# Mutations in a nanobody against a Cytophagales heavy-metal-associated domain protein

The target is a heavy-metal-associated domain-containing protein from Cytophagales.

Target sequence, possibly a single domain: MTLKAMAHGRYILNFKGIPPLPADDMKLIRSKTQLVDASRKTLLVEGNEETVMNELARKLPQWTVSKESCYTVPTTRPAVQKPPKS

Starting nanobody, numbered sequentially along the chain: QVQLQESGGGLVQAGGSLRLSCAASGRTDNILLTGWYRQAPGKEREFVATILFTDTPDYADSVKGRFTISRDNAKNTVYLQMNSLKPEDTAVYYCAAAYSYSRSRRRRPEFYEYWGQGTQVTVSS

Folding the sequences together gives this model.
């Protein structure tokens, strides 16, 4: 296998359905990516962009696929807060 | 809620074999990681092995080559085959499960949310 020295792209795969996560989908994901973290229906994976965003997205219709962003985790509260009820 | 029940512990002579079972019941559909830990008297719990829902097992160095973790999805059961047992393997063995996976934290007992009550393994000379 030819592995690129910079294969560190991270992607979020979110299962649209109801657990359990389909075993065949997980086998495919694991064969094409490295699993970094998972919680419930959301996976964080490392892999090649074309493989994840094109091939896996096409082969995994029960999943949403997106590139990890530094803004995917909220770091601030909304600028305006409602006061406590009187 | 997940309930885990270990079985298969007992007394065995050094060099012998034993197979532990961990049967899961309740909300088992969400389990992503199942592992085995052990605790000898006066010591902290020690990682033994863990297995991801659909992935390759991970083993502590002290048991690699002697122990094999495996899974039967149809029975919601994880097994630990222990071969070439040594007196140092004497401990209470605990099954543990998590609804999450982390490549970096999968060996940490604090990562696991559900625990069985344990089964005693005693290896005599």
């Amino acid at each position: 296998m030819t592995l690129k020295a910079m294969a560190h792209g991270r992607y979020i795969l979110n299962f649209k359905g109801i657990p359990p996560l389909p075993a065949d989908d997980m086998k495919l994901i694991r064969s094409k990516t490295q699993l970094v973290d998972a919680s419930r229906k959301t996976l964080l994976v490392e892999g090649n962009e074309e493989t994840v965003m094109n091939e896996l997205a096409r082969k995994l219709p029960q999943w949403t696929v997106s590139k990890e962003s530094c803004y995917t985790v909220p770091t601030t509260r909304p600028a305006v807060q409602k006061p406590p009820k009187s | 809620q997940v309930q885990l029940q270990e079985s298969g512990g007992g007394l065995v002579q050094a060099g012998g074999s034993l197979r532990l079972s961990c049967a899961a019941s309740g909300r088992t559909d969400n389990i992503l990681l199942t592992g085995w830990y052990r605790q000898a008297p006066g010591k902290e719990r020690e990682f033994v092995a863990t297995i991801l829902f659909t992935d390759t097992p991970d083993y502590a160095d002290s048991v690699k080559g002697r122990f094999t973790i495996s899974r039967d999805n149809a029975k919601n059961t994880v097994y630990l085959q222990m071969n070439s047992l040594k007196p140092e393997d004497t401990a209470v063995y605990y099954c543990a499960a998590a609804y999450s996976y982390s490549r970096s934290r999968r060996r940490r007992p604090e990562f696991y949310e559900y625990w069985g009550q344990g089964t005693q393994v005693t290896v005599s000379s």

Every structure and every effect on binding described here comes from computation, not experiment.

## L32->F and D55->Q

The short version for L32->F with D55->Q: better predicted binding. In the binder's CDR1, L32 rests against target A38, and the larger phenylalanine keeps that contact while also reaching target L21. Position 55 in CDR2 has no lasting contact before or after. The added hydrophobic packing is therefore the likelier cause, though the mutations are not tested separately. Both carry forward into the running best.

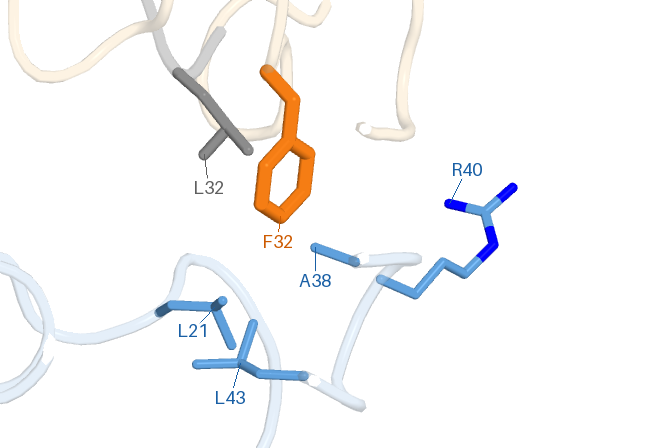
L32->F near target L21, A38, R40 and L43, with the old side chain in gray, the new one in orange and target residues in blue. Each close-up shows one of several predicted models, with close polar atoms joined by dashes; only those that persist from model to model count as bonds in the text.

## Y101->I and R103->Y

With Y101->I and R103->Y in place, the binder is predicted to fall far below the running best. In CDR3, Y101 lies along target L35, V36 and D37, and R103 forms a salt bridge with target E46. Their backbones hydrogen-bond to target A38 and V36, respectively, much as neighbouring strands do. The variant cannot be placed reliably, so losing the ring, the charge or both could be responsible. Neither mutation is kept.

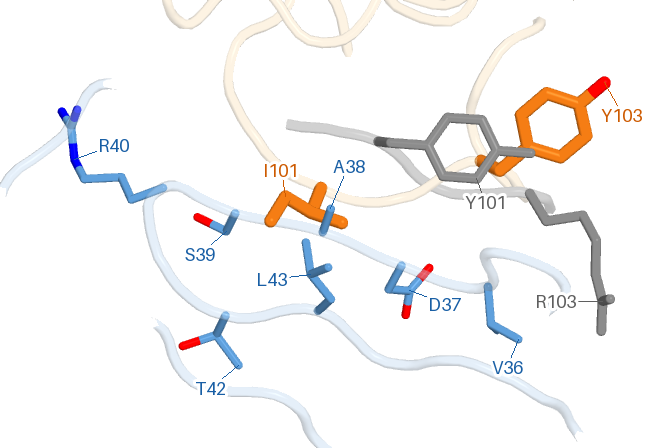
Y101->I and R103->Y, overlaid on the earlier pose near target V36 through R40.

## N30->W and S102->L

The N30->W and S102->L variant is modelled as a looser binder than the running best. Tryptophan only grazes target P19, as asparagine does. Leucine replaces the serine's hydrogen bond to target D37 with packing against D37 and R77, and the binder shifts. A hydrocarbon side chain plausibly suits that carboxylate less than a hydroxyl does, although the tryptophan may also contribute. The pair is dropped.

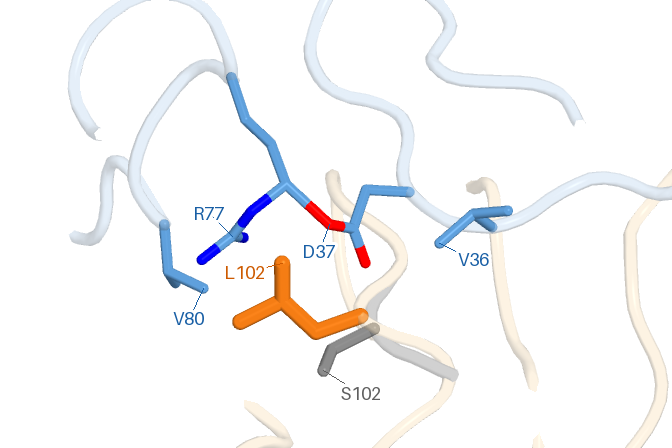
S102->L near target V36, D37, R77 and V80, with the old binder overlaid on the new pose.

## L52->D and F53->M

For L52->D with F53->M, the short answer is better predicted binding. In CDR2, L52 only brushes target R30 and L35, whereas aspartate forms a salt bridge with R30. Methionine takes over the phenylalanine's contact with M26 on the same target helix. Binder T56 also comes to rest on R30, while binder S100 loses its contact with target S39. Giving the arginine a charged partner is the most plausible gain, but the methionine's share is unknown. Both mutations join the running best.

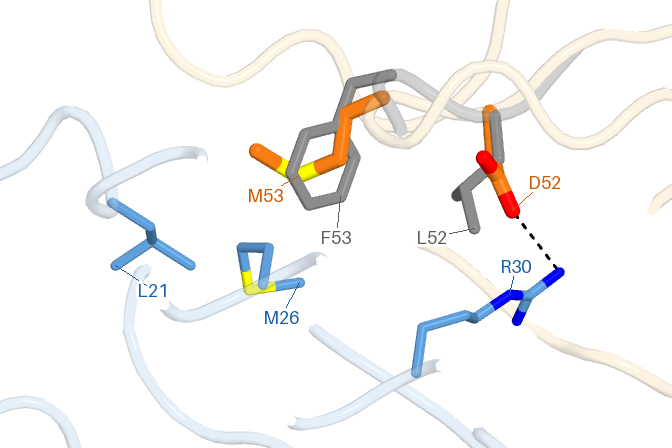
L52->D and F53->M near target L21, M26 and R30, with the old binder overlaid on the new pose.

## F32->I and R103->V

Once F32->I and R103->V are in, the binder is expected to trail the running best by a wide margin. F32 by now covers target L21, A38 and S39, while isoleucine scarcely reaches A38. V103 retains the backbone hydrogen bond and packing with target V36 but cannot pair with target E46. The pose also moves. Both CDR1 and CDR3 seem to lose purchase, and the running best stands.

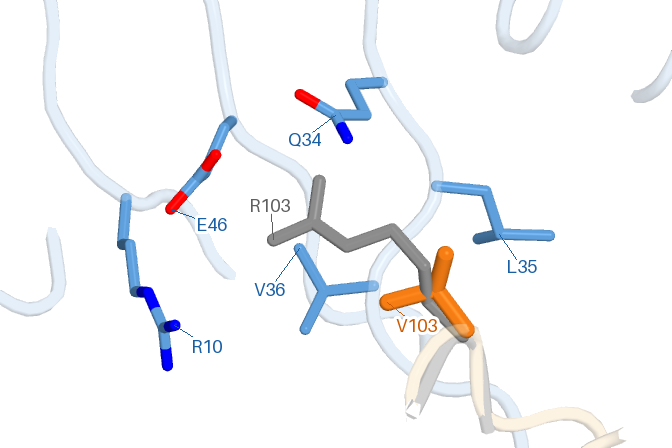
R103->V beside target R10, Q34, L35, V36 and E46.

## R103->W and E113->R

The variant carrying R103->W and E113->R is computed to bind more loosely than the running best. Tryptophan, like valine, preserves the contacts with target V36 and gives up the salt bridge to target E46. Binder position 113 makes no steady contact either way. Removing the arginine also removes a like charge near target R10, so the result suggests that the salt bridge outweighs that repulsion, unless the charge reversal at 113 acts indirectly. Neither mutation carries forward.

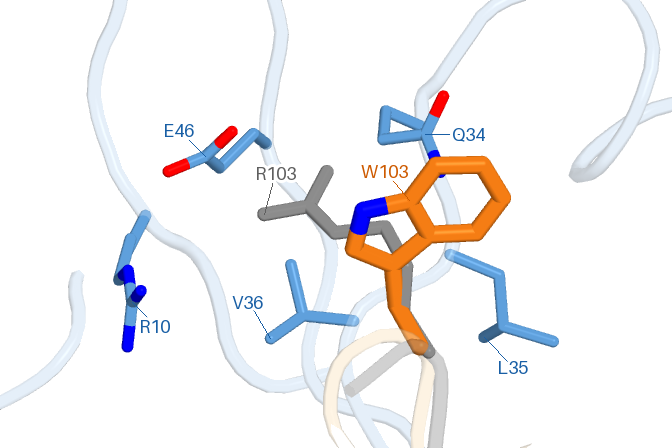
R103->W beside target R10, Q34, L35, V36 and E46.

## S102->H and E113->I

In brief, S102->H with E113->I gives much worse predicted binding. Histidine still hydrogen-bonds to target D37 and packs against it too, binder M53 gains a contact with target L35, and position 113 remains unengaged. These contacts do not explain the loss. Position 102 may tolerate bulk poorly, or binder E113 may matter indirectly. The pair is set aside.

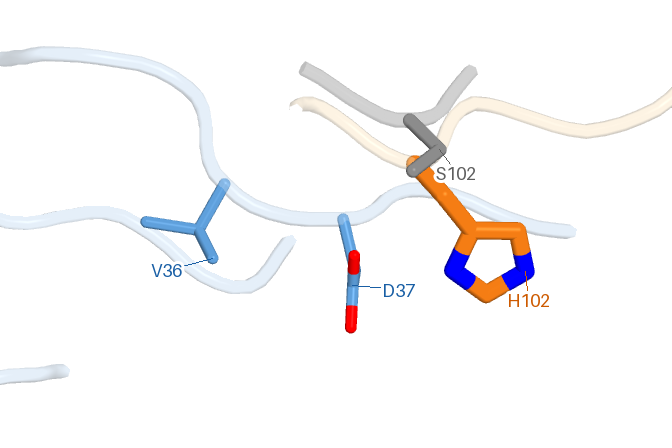
S102->H next to target V36 and D37.

## T54->R and Y112->V

With T54->R and Y112->V, the binder is predicted to underperform the running best badly. T54 sits against target M26 and R30, while binder Y112 has no persistent target contact. No dependable pose emerges for the variant. A long, positive side chain could be unwelcome beside R30, or Y112 could be supporting the shape of CDR3. Both mutations are discarded.

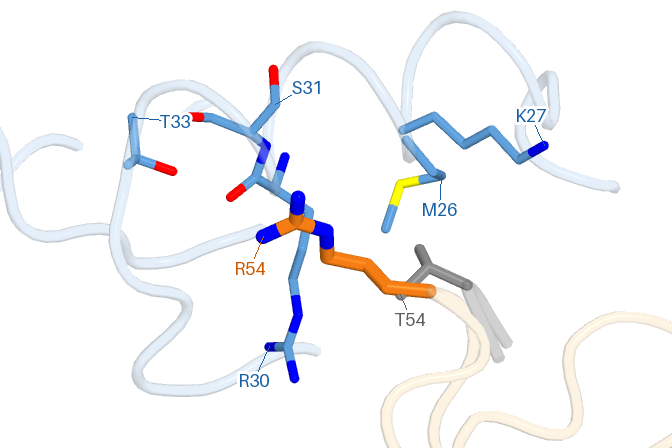
T54->R, overlaid on the earlier pose near target M26, K27, R30, S31 and T33.

## N30->G and T54->P

The N30->G and T54->P variant comes out looser than the running best in the model. Glycine gives up light contacts with target P19, L21 and R40. Proline stays against target R30 but leaves M26. Binder T56 also loses R30, although binder F32 picks up target L43. Thinner coverage of the helix may account for the decline, perhaps along with a more flexible CDR1. The running best is unchanged.

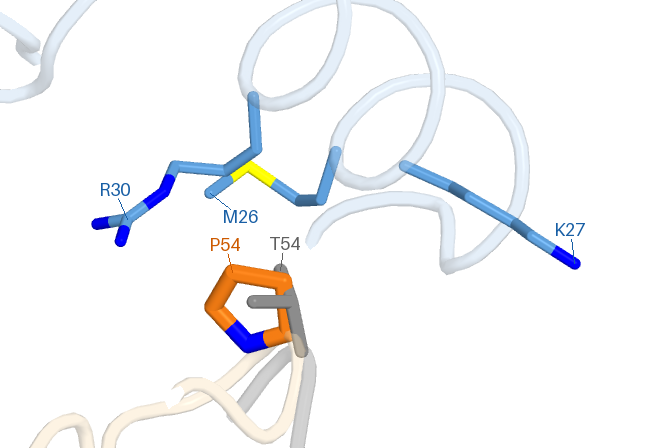
T54->P beside target M26, K27 and R30.

## N30->L and T56->I

The upshot of N30->L with T56->I is better predicted binding. Leucine packs properly against target P19, where asparagine only skims P19, L21 and R40. Isoleucine lies against target R30 as threonine does, possibly making a better partner for the arginine's aliphatic stem. Both mutations put nonpolar surface at an existing contact, and either could supply the gain. Both enter the running best.

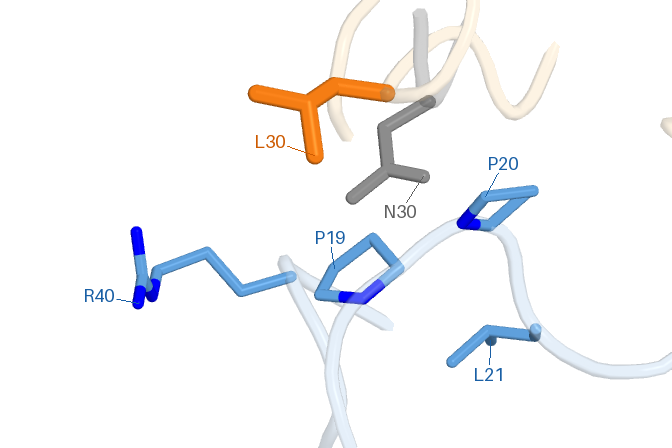
N30->L near target P19, P20, L21 and R40.

## D52->L and R103->E

With D52->L and R103->E in place, expected binding is far weaker than for the running best. D52 pairs with target R30, and R103 pairs with target E46 while hydrogen-bonding to target Q34. The variant has no trustworthy pose, but the chemistry suggests a reason: leucine cannot form a salt bridge, and glutamate would face E46 with a like charge. Neither is retained.

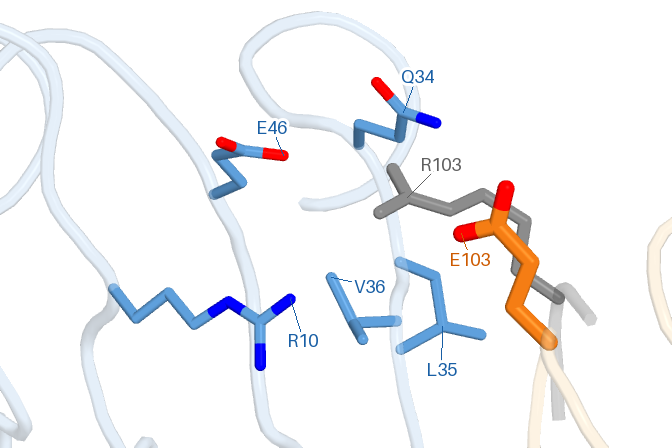
R103->E beside target R10, Q34, L35, V36 and E46.

## I56->G and P57->T

The I56->G and P57->T variant is predicted to hold the target less tightly than the running best. Without a side chain, position 56 goes from packing against target R30 to hardly meeting it, and the binder shifts. Position 57 has no steady contact in either form. Besides the lost packing, adding a glycine and removing a proline may make CDR2 less rigid. The binder keeps I56 and P57.

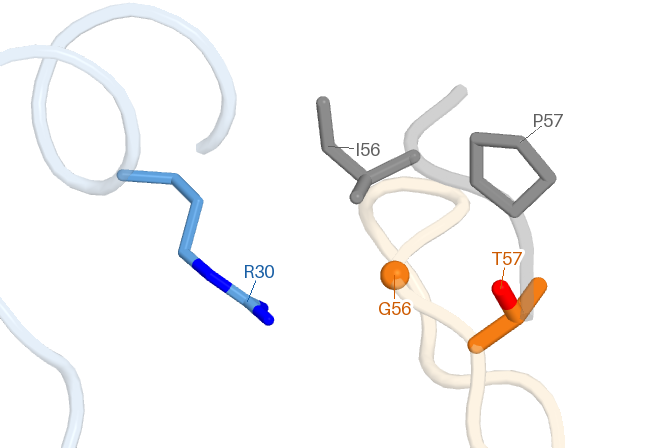
I56->G and P57->T with target R30.

## T54->Q and S102->F

The short version for T54->Q with S102->F: much worse predicted binding. In the running best, T54 packs against target M26 and R30 and hydrogen-bonds to R30, while S102 hydrogen-bonds to target D37. Both small hydroxyl side chains give way to larger ones, and the model finds no convincing placement. Crowding at either site would fit the earlier variants there. The pair is dropped.

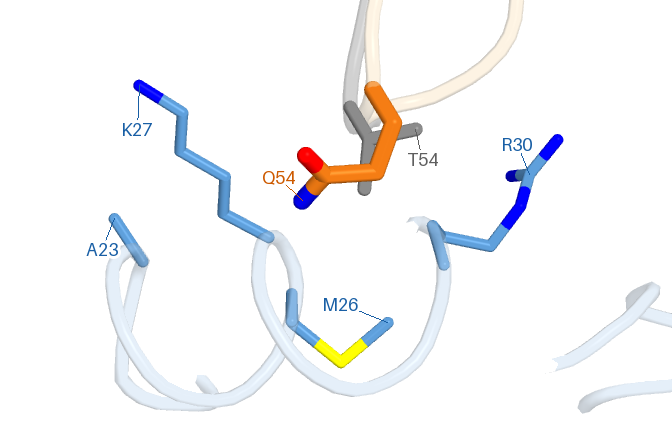
T54->Q near target A23, M26, K27 and R30.

## Y101->H and R105->Y

Carrying Y101->H and R105->Y, the binder is computed to fall far short of the running best. Y101 spans the target strand from L35 to A38, whereas binder R105 has no regular partner on the target. The variant's pose is too uncertain to read contacts from. A smaller, more polar ring may cover the strand poorly, though an effect from position 105 cannot be excluded. Neither mutation is kept.

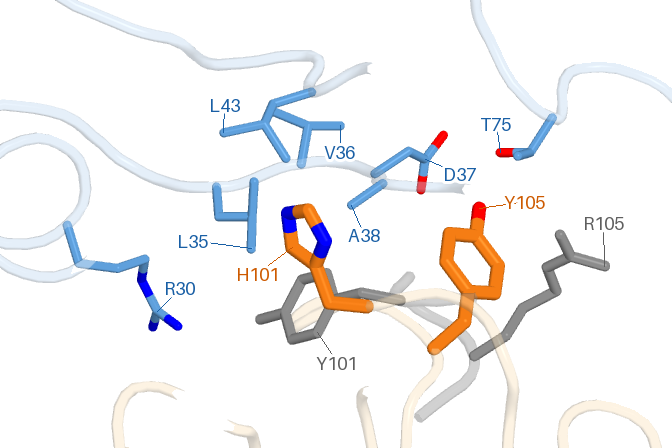
Y101->H and R105->Y, overlaid on the earlier pose with target R30, L35 through A38, L43 and T75.

## M53->L and Y101->V

The M53->L and Y101->V variant is modelled as far looser than the running best. Binder M53 lies against target L21 and M26, and branched leucine may fit there less readily. Valine is much too short to reproduce the tyrosine's reach along the target strand. With no reliable pose this remains inference, but it agrees with the other variants that replace Y101. The running best stays as it is.

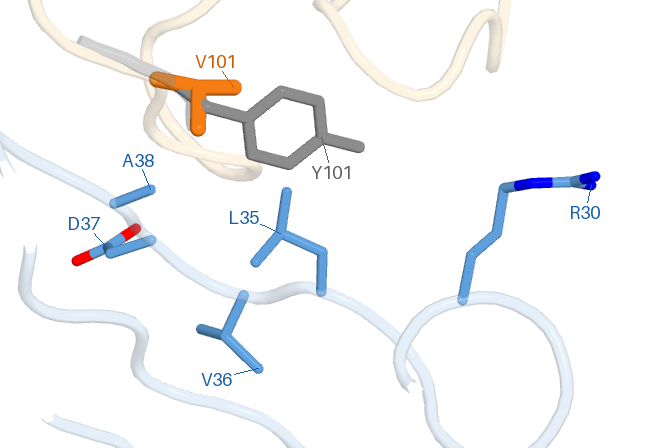
Y101->V near target R30, L35, V36, D37 and A38.

## D29->A and T54->E

Put briefly, D29->A with T54->E gives much worse predicted binding. Alanine settles against target P20, where aspartate only brushes P19 and P20. Glutamate still packs against target M26 and R30, but it loses the threonine's hydrogen bond and forms no salt bridge in return. Binder I56 also loses its contact with R30. Fit may matter more than charge at position 54, though D29->A could share the cost. Neither carries forward.

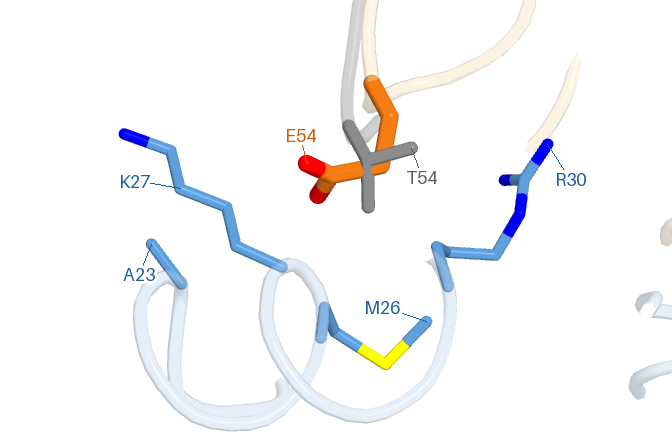
T54->E near target A23, M26, K27 and R30.

## The overall best design

The best design combines N30->L, L32->F, L52->D, F53->M, D55->Q and T56->I. It is predicted to bind far better than the start, and its interface is modelled with confidence.

Final sequence: QVQLQESGGGLVQAGGSLRLSCAASGRTDLIFLTGWYRQAPGKEREFVATIDMTQIPDYADSVKGRFTISRDNAKNTVYLQMNSLKPEDTAVYYCAAAYSYSRSRRRRPEFYEYWGQGTQVTVSS

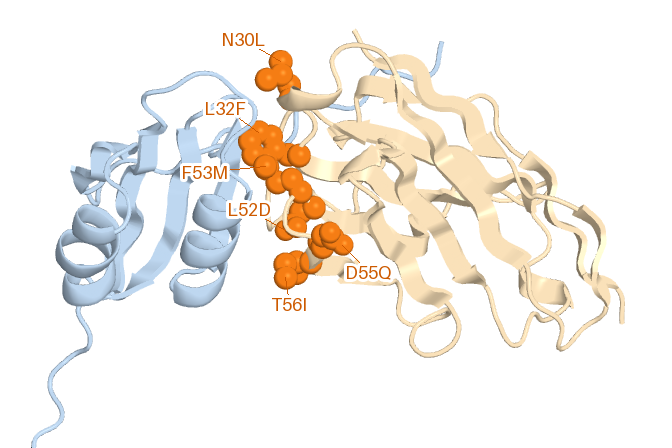
The whole final complex, with the target in pale blue, the binder in pale orange and side chains that differ from the start as orange spheres.

## What this target wants from a binder

Because the mutations come in pairs, the preferences at single positions are inferred. Along the target strand from Q34 to A38, the predictions favor a CDR3 that pairs through its backbone and presents a large aromatic at Y101, a small hydrogen-bonding S102 for target D37, and a positive R103 for target E46. Backbone pairing alone does not appear sufficient.

At the target helix, they favor a CDR2 that surrounds target R30 with an acidic D52, a compact hydrogen-bonding T54 and a nonpolar I56, while M53 covers target L21 and M26. In CDR1 they favor hydrophobic side chains that reach their partners: L30 against target P19, and aromatic F32 across target L21 and A38 through R40.

The predictions argue against shrinking binder residues 32, 56 or 101, enlarging 102, replacing T54 with proline or a long side chain, and removing the charge at 52 or 103. Added hydrophobicity appears most useful where it firms up a marginal contact without costing a hydrogen bond or salt bridge.